Side-chain swaps in a nanobody against a cupin domain-containing protein

A glutamate on an exposed β-strand marks this site on the target, a cupin domain-containing protein, offering a binder both a negative charge and backbone groups for hydrogen bonding. All structures and outcomes here are computed, and none has been tested in the laboratory.

Target: MSDENTGSTGEVQLDNGVFRVTKWTIEPDGVIPMHKHEYEYVVVPMVTDTMVVQNSDGTQINAELEAGVSYTRAAGAEHEVSNPGGSAAVVFVEIERL

Starting nanobody: EVQLVESGGGLVQPGGSLRLSCAASGYTISTLNMGWYRQAPGKGREFVAAIGSRGRTNYADSVKGRFTISRDNSKNTVYLQMNSLRAEDTAVYYCAAHDWRDPKNDYWGQGTQVTVSS

Folding the sequences together gives this model.
Amino acid sequence: MSDENTGSTGEVQLDNGVFRVTKWTIEPDGVIPMHKHEYEYVVVPMVTDTMVVQNSDGTQINAELEAGVSYTRAAGAEHEVSNPGGSAAVVFVEIERL
Amino acid sequence: EVQLVESGGGLVQPGGSLRLSCAASGYTISTLNMGWYRQAPGKGREFVAAIGSRGRTNYADSVKGRFTISRDNSKNTVYLQMNSLRAEDTAVYYCAAHDWRDPKNDYWGQGTQVTVSS
Repeated sequence: MSDENTGSTGEVQLDNGVFRVTKWTIEPDGVIPMHKHEYEYVVVPMVTDTMVVQNSDGTQINAELEAGVSYTRAAGAEHEVSNPGGSAAVVFVEIERL
Repeated sequence: EVQLVESGGGLVQPGGSLRLSCAASGYTISTLNMGWYRQAPGKGREFVAAIGSRGRTNYADSVKGRFTISRDNSKNTVYLQMNSLRAEDTAVYYCAAHDWRDPKNDYWGQGTQVTVSS
């Protein structure tokens, strides 16, 4: 994540030492660069759309998000997440349990 | 027990076509991302194609325009149509199922050999 043109933004909405809540927006063709999650977390999609998950082990997944249908992820996930060829921004909230 | 079984591999000349199938048993794949990967001798596994539960597809750049992934949920099966085959496509092809919401449901097939040789 070195450069100005990732096409994504993360806005920390809350960090109270127990939970950290971040709203992510990935513009069309944008990316959240490769990163590793230290904590378990909940994902709350804000839109129904697809994001592409590129895992560090080389697997690629078309994650078909549904607005309002939340799921959890364990700590240790290492991946890049992108919106290639999208017509609209992909938006979700991540809630980390610190 | 969940099993993914690939079939349809074989020997084909450059420019030819093959259609791979991956039949799943012991689990319903309709909500899963399904993917194809390949591994040539002495090389690491590489991504080929994936199809999401709502049909969104993604392809490695090296196969775009030549390969098509599809799924038939009524048959619990995913396919890879491979056209315009080249020598560099020679590999063992693996089918994989991934649940991005629950990684405990990630499964791999045993592989099927594809050999492109004149």

Numbering is sequential along each chain, not by an antibody scheme. Residues belong to the binder unless labelled as the target's.

The glutamate is target E64. At the start, CDR2 runs beside its strand, making backbone hydrogen bonds to target N62 and E64, and R54 forms a salt bridge with the glutamate. N33 of CDR1 and H98 and W100 of CDR3 surround target I61, while framework residues Y37, F47 and W108 cover target T59 and Q60. Each round is compared with the working design, the best so far.

1. A50T, in CDR2, underperforms in silico. The alanine's backbone hydrogen-bonds to target N62, whereas the threonine only grazes target Q60 and N62. N33 and S53 gain hydrogen bonds, but R54 loses its salt bridge. With these neighbours, the branched side chain may shift the strand pairing. The starting sequence remains the working design.

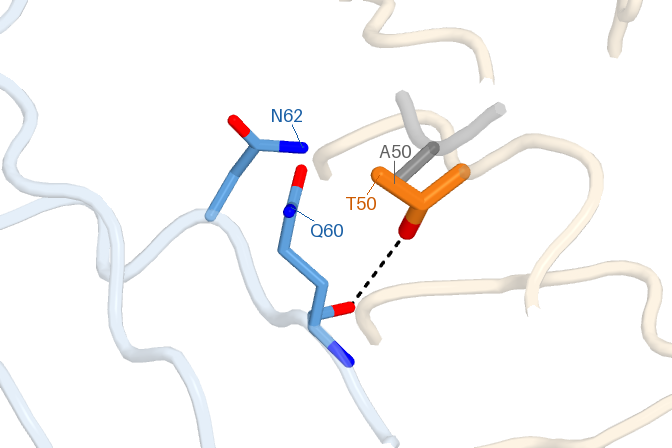
A50T beside target Q60 and N62, with the old side chain in gray, the new one in orange and target residues in blue. Here and below, any dashes link polar atoms that lie close in one sampled model; the discussion ignores those that don't recur across predictions.

2. N33Q, in CDR1, comes out behind in the prediction and is dropped. Both amides rest against target I61, but the longer glutamine bonds to the backbone of target Q60 instead of N62. The R54 salt bridge also goes. The shorter asparagine probably has the better reach for this stretch of backbone.

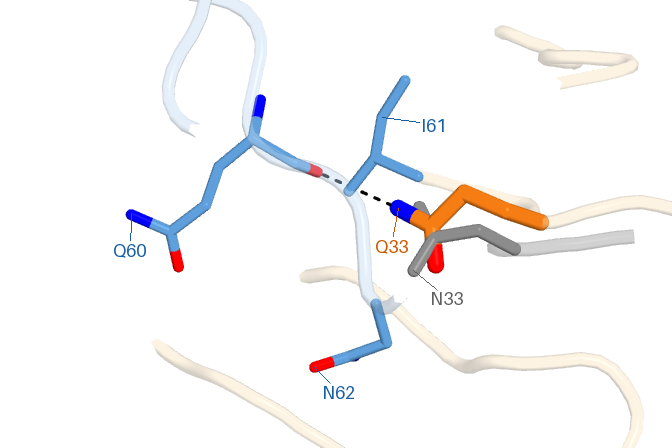
N33Q with target Q60, I61 and N62.

3. T28S and N33T in CDR1, with P103D in CDR3, together underperform and are discarded. Position 28 has no lasting contact either way, and T33 preserves the asparagine's contacts. D103, unlike the proline, reaches target R73 through a salt bridge and bonds to the backbone of target A74. R56 gains a salt bridge to target D49, while R54 loses a backbone bond to target E64. These largely favorable contacts do not explain the result.

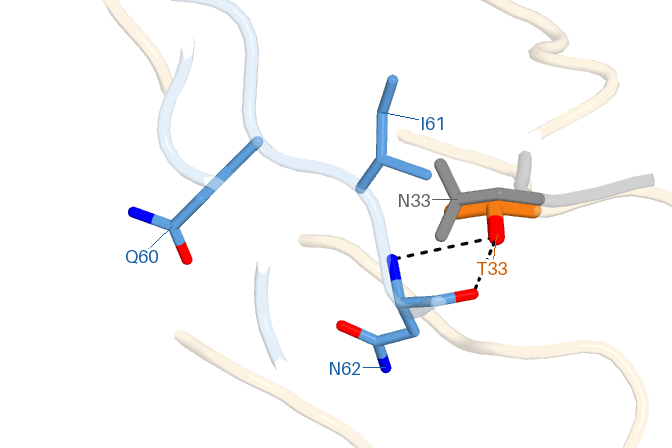
N33T with target Q60, I61 and N62.

4. R56T, in CDR2, falls behind in the prediction and is not kept. The arginine lies along target T50 and N62 and reaches the backbone of target P84. Threonine retains the backbone pairing and adds hydrogen bonds to target T50 and E64, but gives up that long reach, and the R54 salt bridge disappears. The new bonds apparently do not cover the losses.

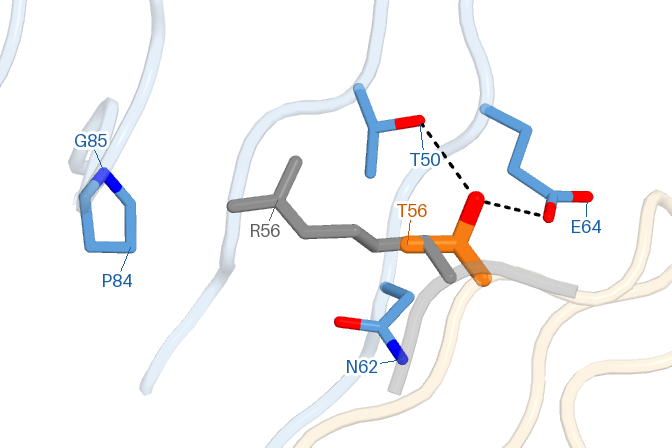
R56T among target T50, N62, E64 and P84.

5. A50T, R56S and N58S, all in CDR2, jointly outperform the working design in silico and replace it. T50 now bonds to the backbone of target Q60. S56 keeps the backbone pairing and adds side-chain bonds to target N62 and E64, while position 58 switches its hydrogen bond from target Q60 to N62. S53 also bonds to target E64, though R54 loses its salt bridge. Small hydroxyl side chains seem to suit this polar strand as a group. No single swap can be credited, and A50T alone underperformed.

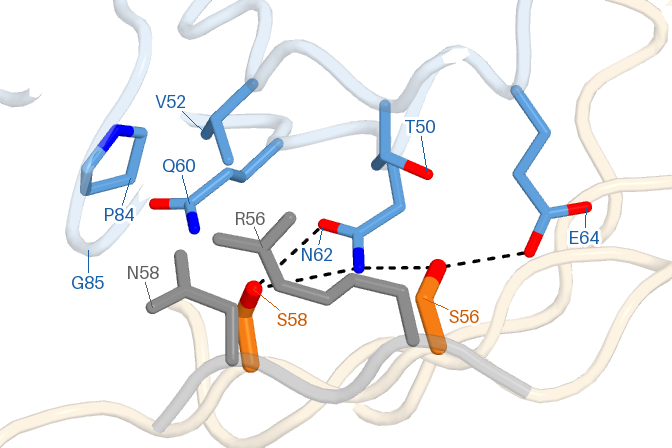
R56S and N58S near target T50, Q60, N62 and E64.

6. K104Y, in CDR3, comes out ahead in the prediction and is carried forward. The lysine has no stable contact, while the tyrosine lies against target I61 and R73 and hydrogen-bonds to target N55. An aromatic ring can cover both a hydrophobic side chain and an arginine, which plausibly accounts for the gain.

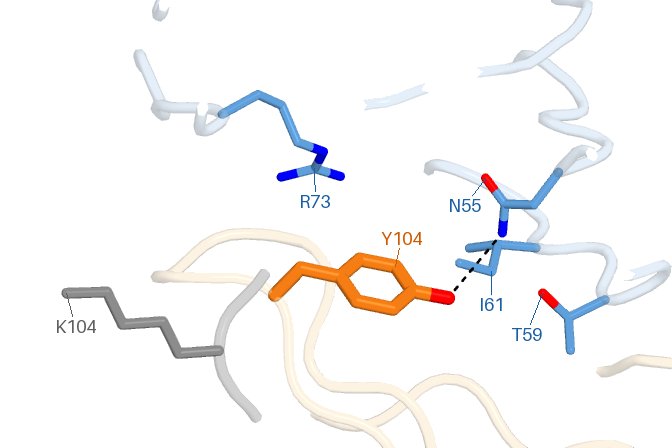
K104Y with target N55, I61 and R73.

7. G52Y, in CDR2, underperforms by a wide margin and is rejected. The glycine sits in light contact with target N62 and E64, and the tyrosine variant cannot be placed reliably on the target. There is probably no room for a ring where the backbones run so close.

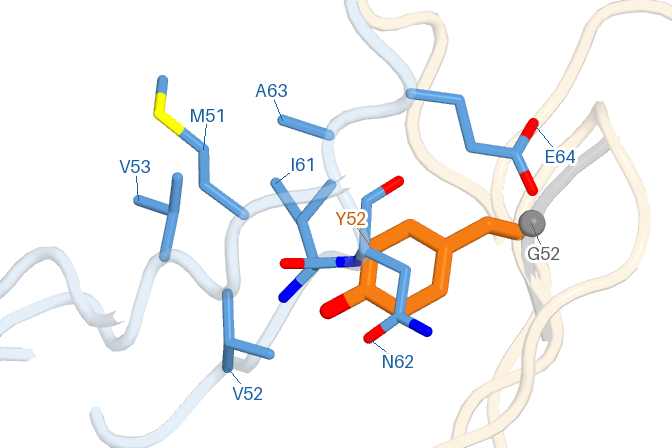
G52Y laid onto the earlier design's pose, near target N62, A63 and E64.

8. N33D in CDR1, with the CDR2 reversions S56R and S58N, comes out far behind and is set aside. D33 keeps the asparagine's contacts, and N58 still bonds to target N62. R56 turns toward target T50 and P84, abandoning the serine's bonds to target N62 and E64, and S53 and G55 also lose bonds to target E64. New salt bridges, from R54 to target E64 and R101 to target E66, do not rescue the variant. Disrupted strand pairing is a likely cause, though the swaps cannot be separated.

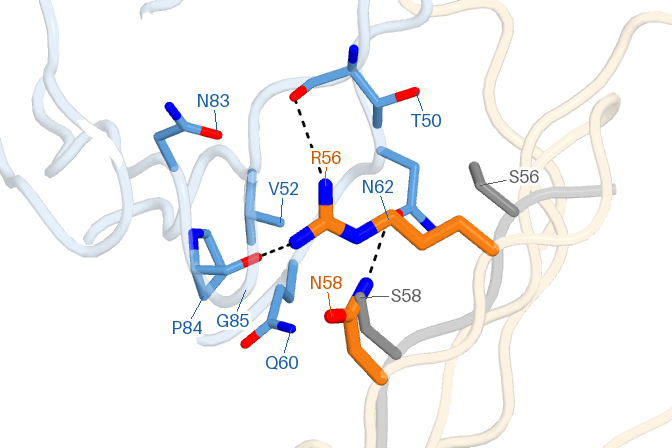
S56R and S58N near target T50, Q60, N62 and P84.

9. G55A, in CDR2, performs about the same in silico. Either residue bonds to target E64 through its backbone, so the methyl group appears tolerated but adds nothing. The working design keeps glycine.

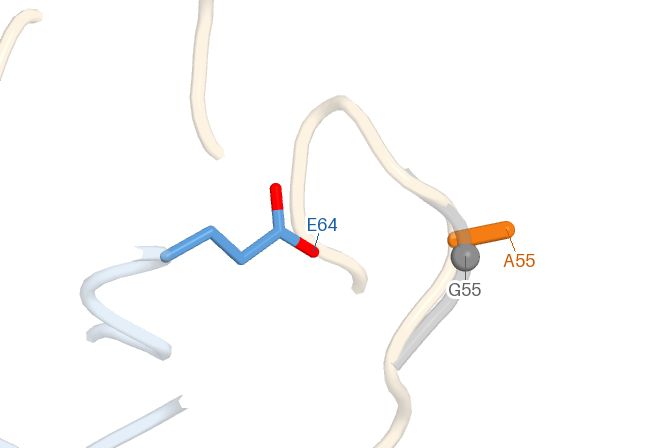
G55A beside target E64.

10. With S58F, in CDR2, the design underperforms, so serine stays. The ring reaches target V52 and P84 but cannot make the serine's hydrogen bond to target N62. Binder T50 trades its bond to the backbone of target Q60 for one to target N62, and W100 loses touch with target L65. The added hydrophobic contact seems not to repay this rearrangement.

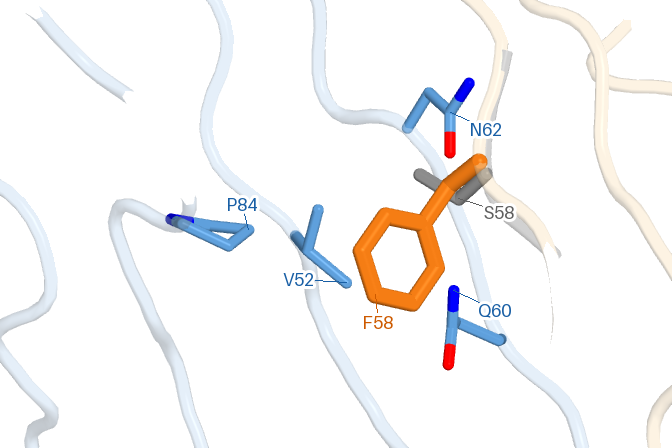
S58F with target V52, Q60, N62 and P84.

11. R101E, in CDR3, comes out behind and is dropped. The arginine rests on target Y71, whereas the glutamate only skims target T72, R73 and A74. W100 leaves target L65, and Y104 moves from target N55 and I61 to target G76. The arginine's contact with the aromatic ring may help hold CDR3 in place.

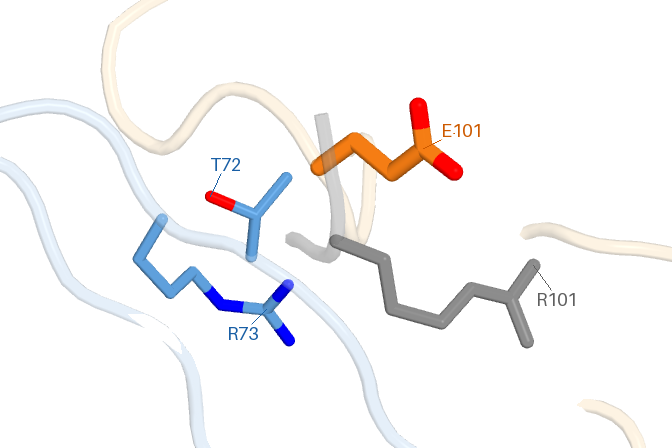
R101E near target T72 and R73, with the old binder laid onto the new pose.

12. The CDR2 swaps T50N, G55K and S56Y heavily underperform in silico and are discarded. N50 loses the threonine's bond to target Q60, K55 loses the backbone bond to target E64, and Y56 retains only a backbone bond to target N62. Y104 also leaves target N55 and I61. The combined bulk probably pries CDR2 off the strand.

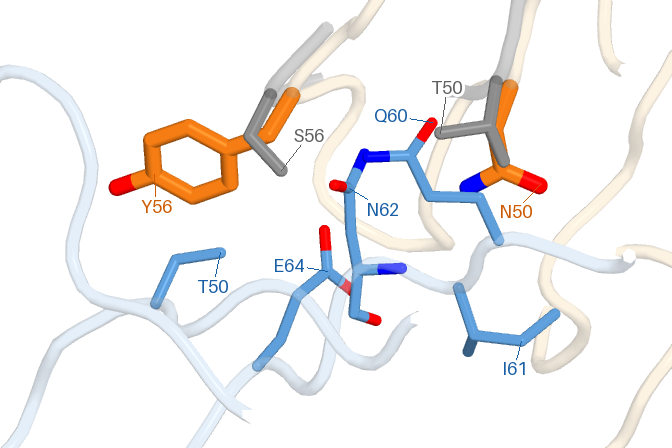
S56Y and T50N with target T50, Q60, N62 and E64.

13. T50I, G52H and T57K, also in CDR2, come out far behind and are not kept. No dependable binding arrangement emerges. Isoleucine lacks the hydroxyl with which binder T50 bonds to target Q60, and the other swaps enlarge residues that lightly touch target N62. Crowding at position 52 would agree with round 7, but is not isolated here.

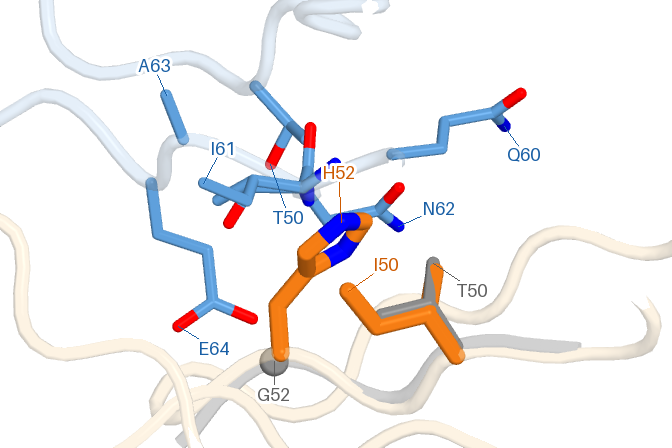
T50I and G52H laid onto the earlier design's pose, along target Q60 to E64.

14. S53D, in CDR2, outperforms the working design in silico and is adopted. The serine hydrogen-bonds to target E64, while the aspartate simply lies against it. R54 regains its salt bridge with that glutamate, and S56 gains contact with target T50. An acid beside an acid would normally be unfavorable, so the benefit may be indirect, perhaps through positioning R54.

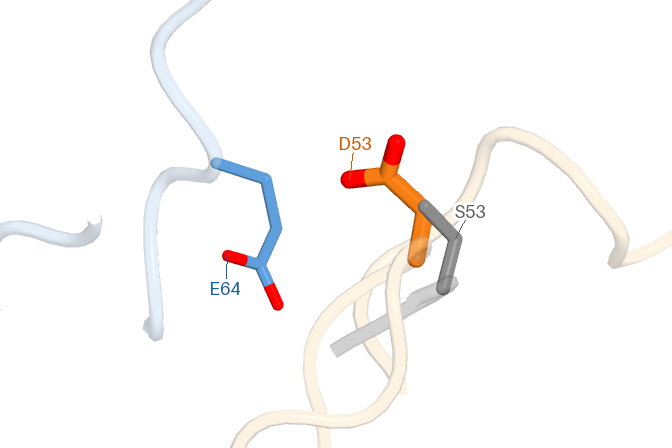
S53D beside target E64.

15. Reverting CDR2 with T50A, D53S and S58N puts the design far behind in the prediction, and the reversions are dropped. A50 loses the bond to the backbone of target Q60, S53 makes only faint contact with target E64, and N58 bonds to target Q60 instead of N62. S56 is still present, which suggests that it cannot sustain the CDR2 gains without its neighbours.

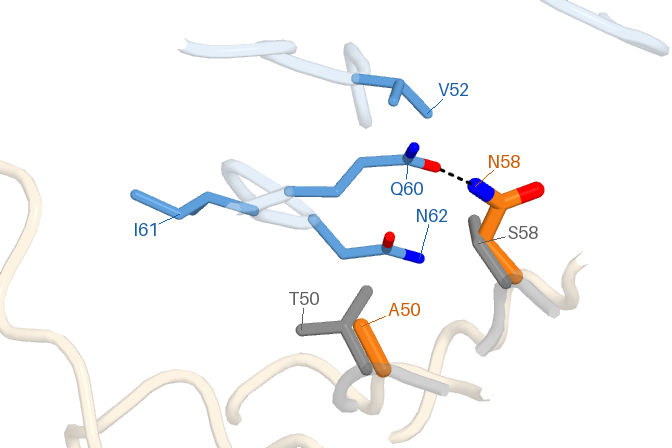
S58N and T50A with target V52, Q60, I61 and N62.

16. S56D, in CDR2, underperforms sharply and is rejected. The serine touches target T50 and bonds to target N62 and E64 through both backbone and hydroxyl. With aspartate, the position of the nanobody becomes uncertain. A carboxylate here would probably face target E64 directly, replacing a hydrogen-bond donor with a repelling charge.

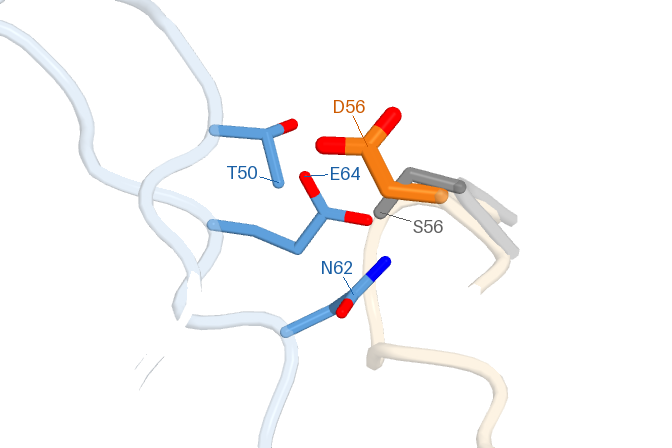
S56D laid onto the earlier design's pose, near target T50, N62 and E64.

The best design overall is that of round 14, carrying A50T, S53D, R56S, N58S and K104Y. It comes out far ahead of the start in the prediction, with a confidently modelled interface.

Final nanobody: EVQLVESGGGLVQPGGSLRLSCAASGYTISTLNMGWYRQAPGKGREFVATIGDRGSTSYADSVKGRFTISRDNSKNTVYLQMNSLRAEDTAVYYCAAHDWRDPYNDYWGQGTQVTVSS

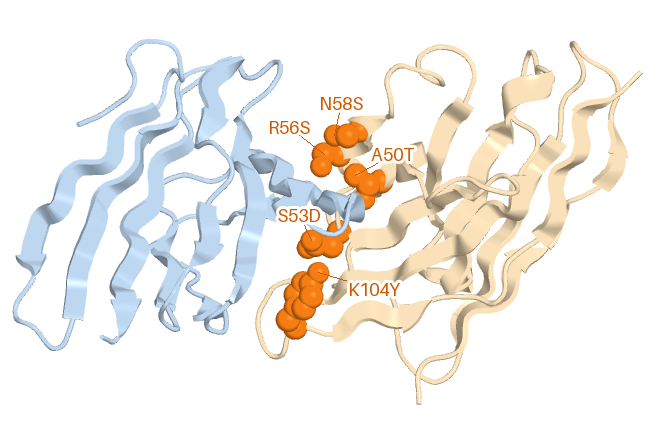
The final complex, with the target in pale blue, the binder in pale orange and side chains that differ from the start as orange spheres.

The predictions favor a binder that pairs closely with the target strand from Q60 to E64. In CDR2, that means glycine at 52, glycine or alanine at 55, and small hydroxyl side chains at 50, 56 and 58, supported as a set. D53 is favored beside R54, although the R54 salt bridge to target E64 does not by itself track the outcomes.

Around target I61, Y71 and R73, the predictions favor larger side chains: arginine at 101 against target Y71, and tyrosine at 104, whose contact with target R73 persists in the final model. N33 outperforms glutamine beside target I61. W100, H98 and the framework aromatics over target T59 and Q60 also carry the modelled interface, but are never varied.

The predictions disfavor rings at 52 and 58, aspartate at 56, glutamate at 101, and combinations that add bulk along CDR2. Extra salt bridges appear to be no substitute for close pairing with the strand.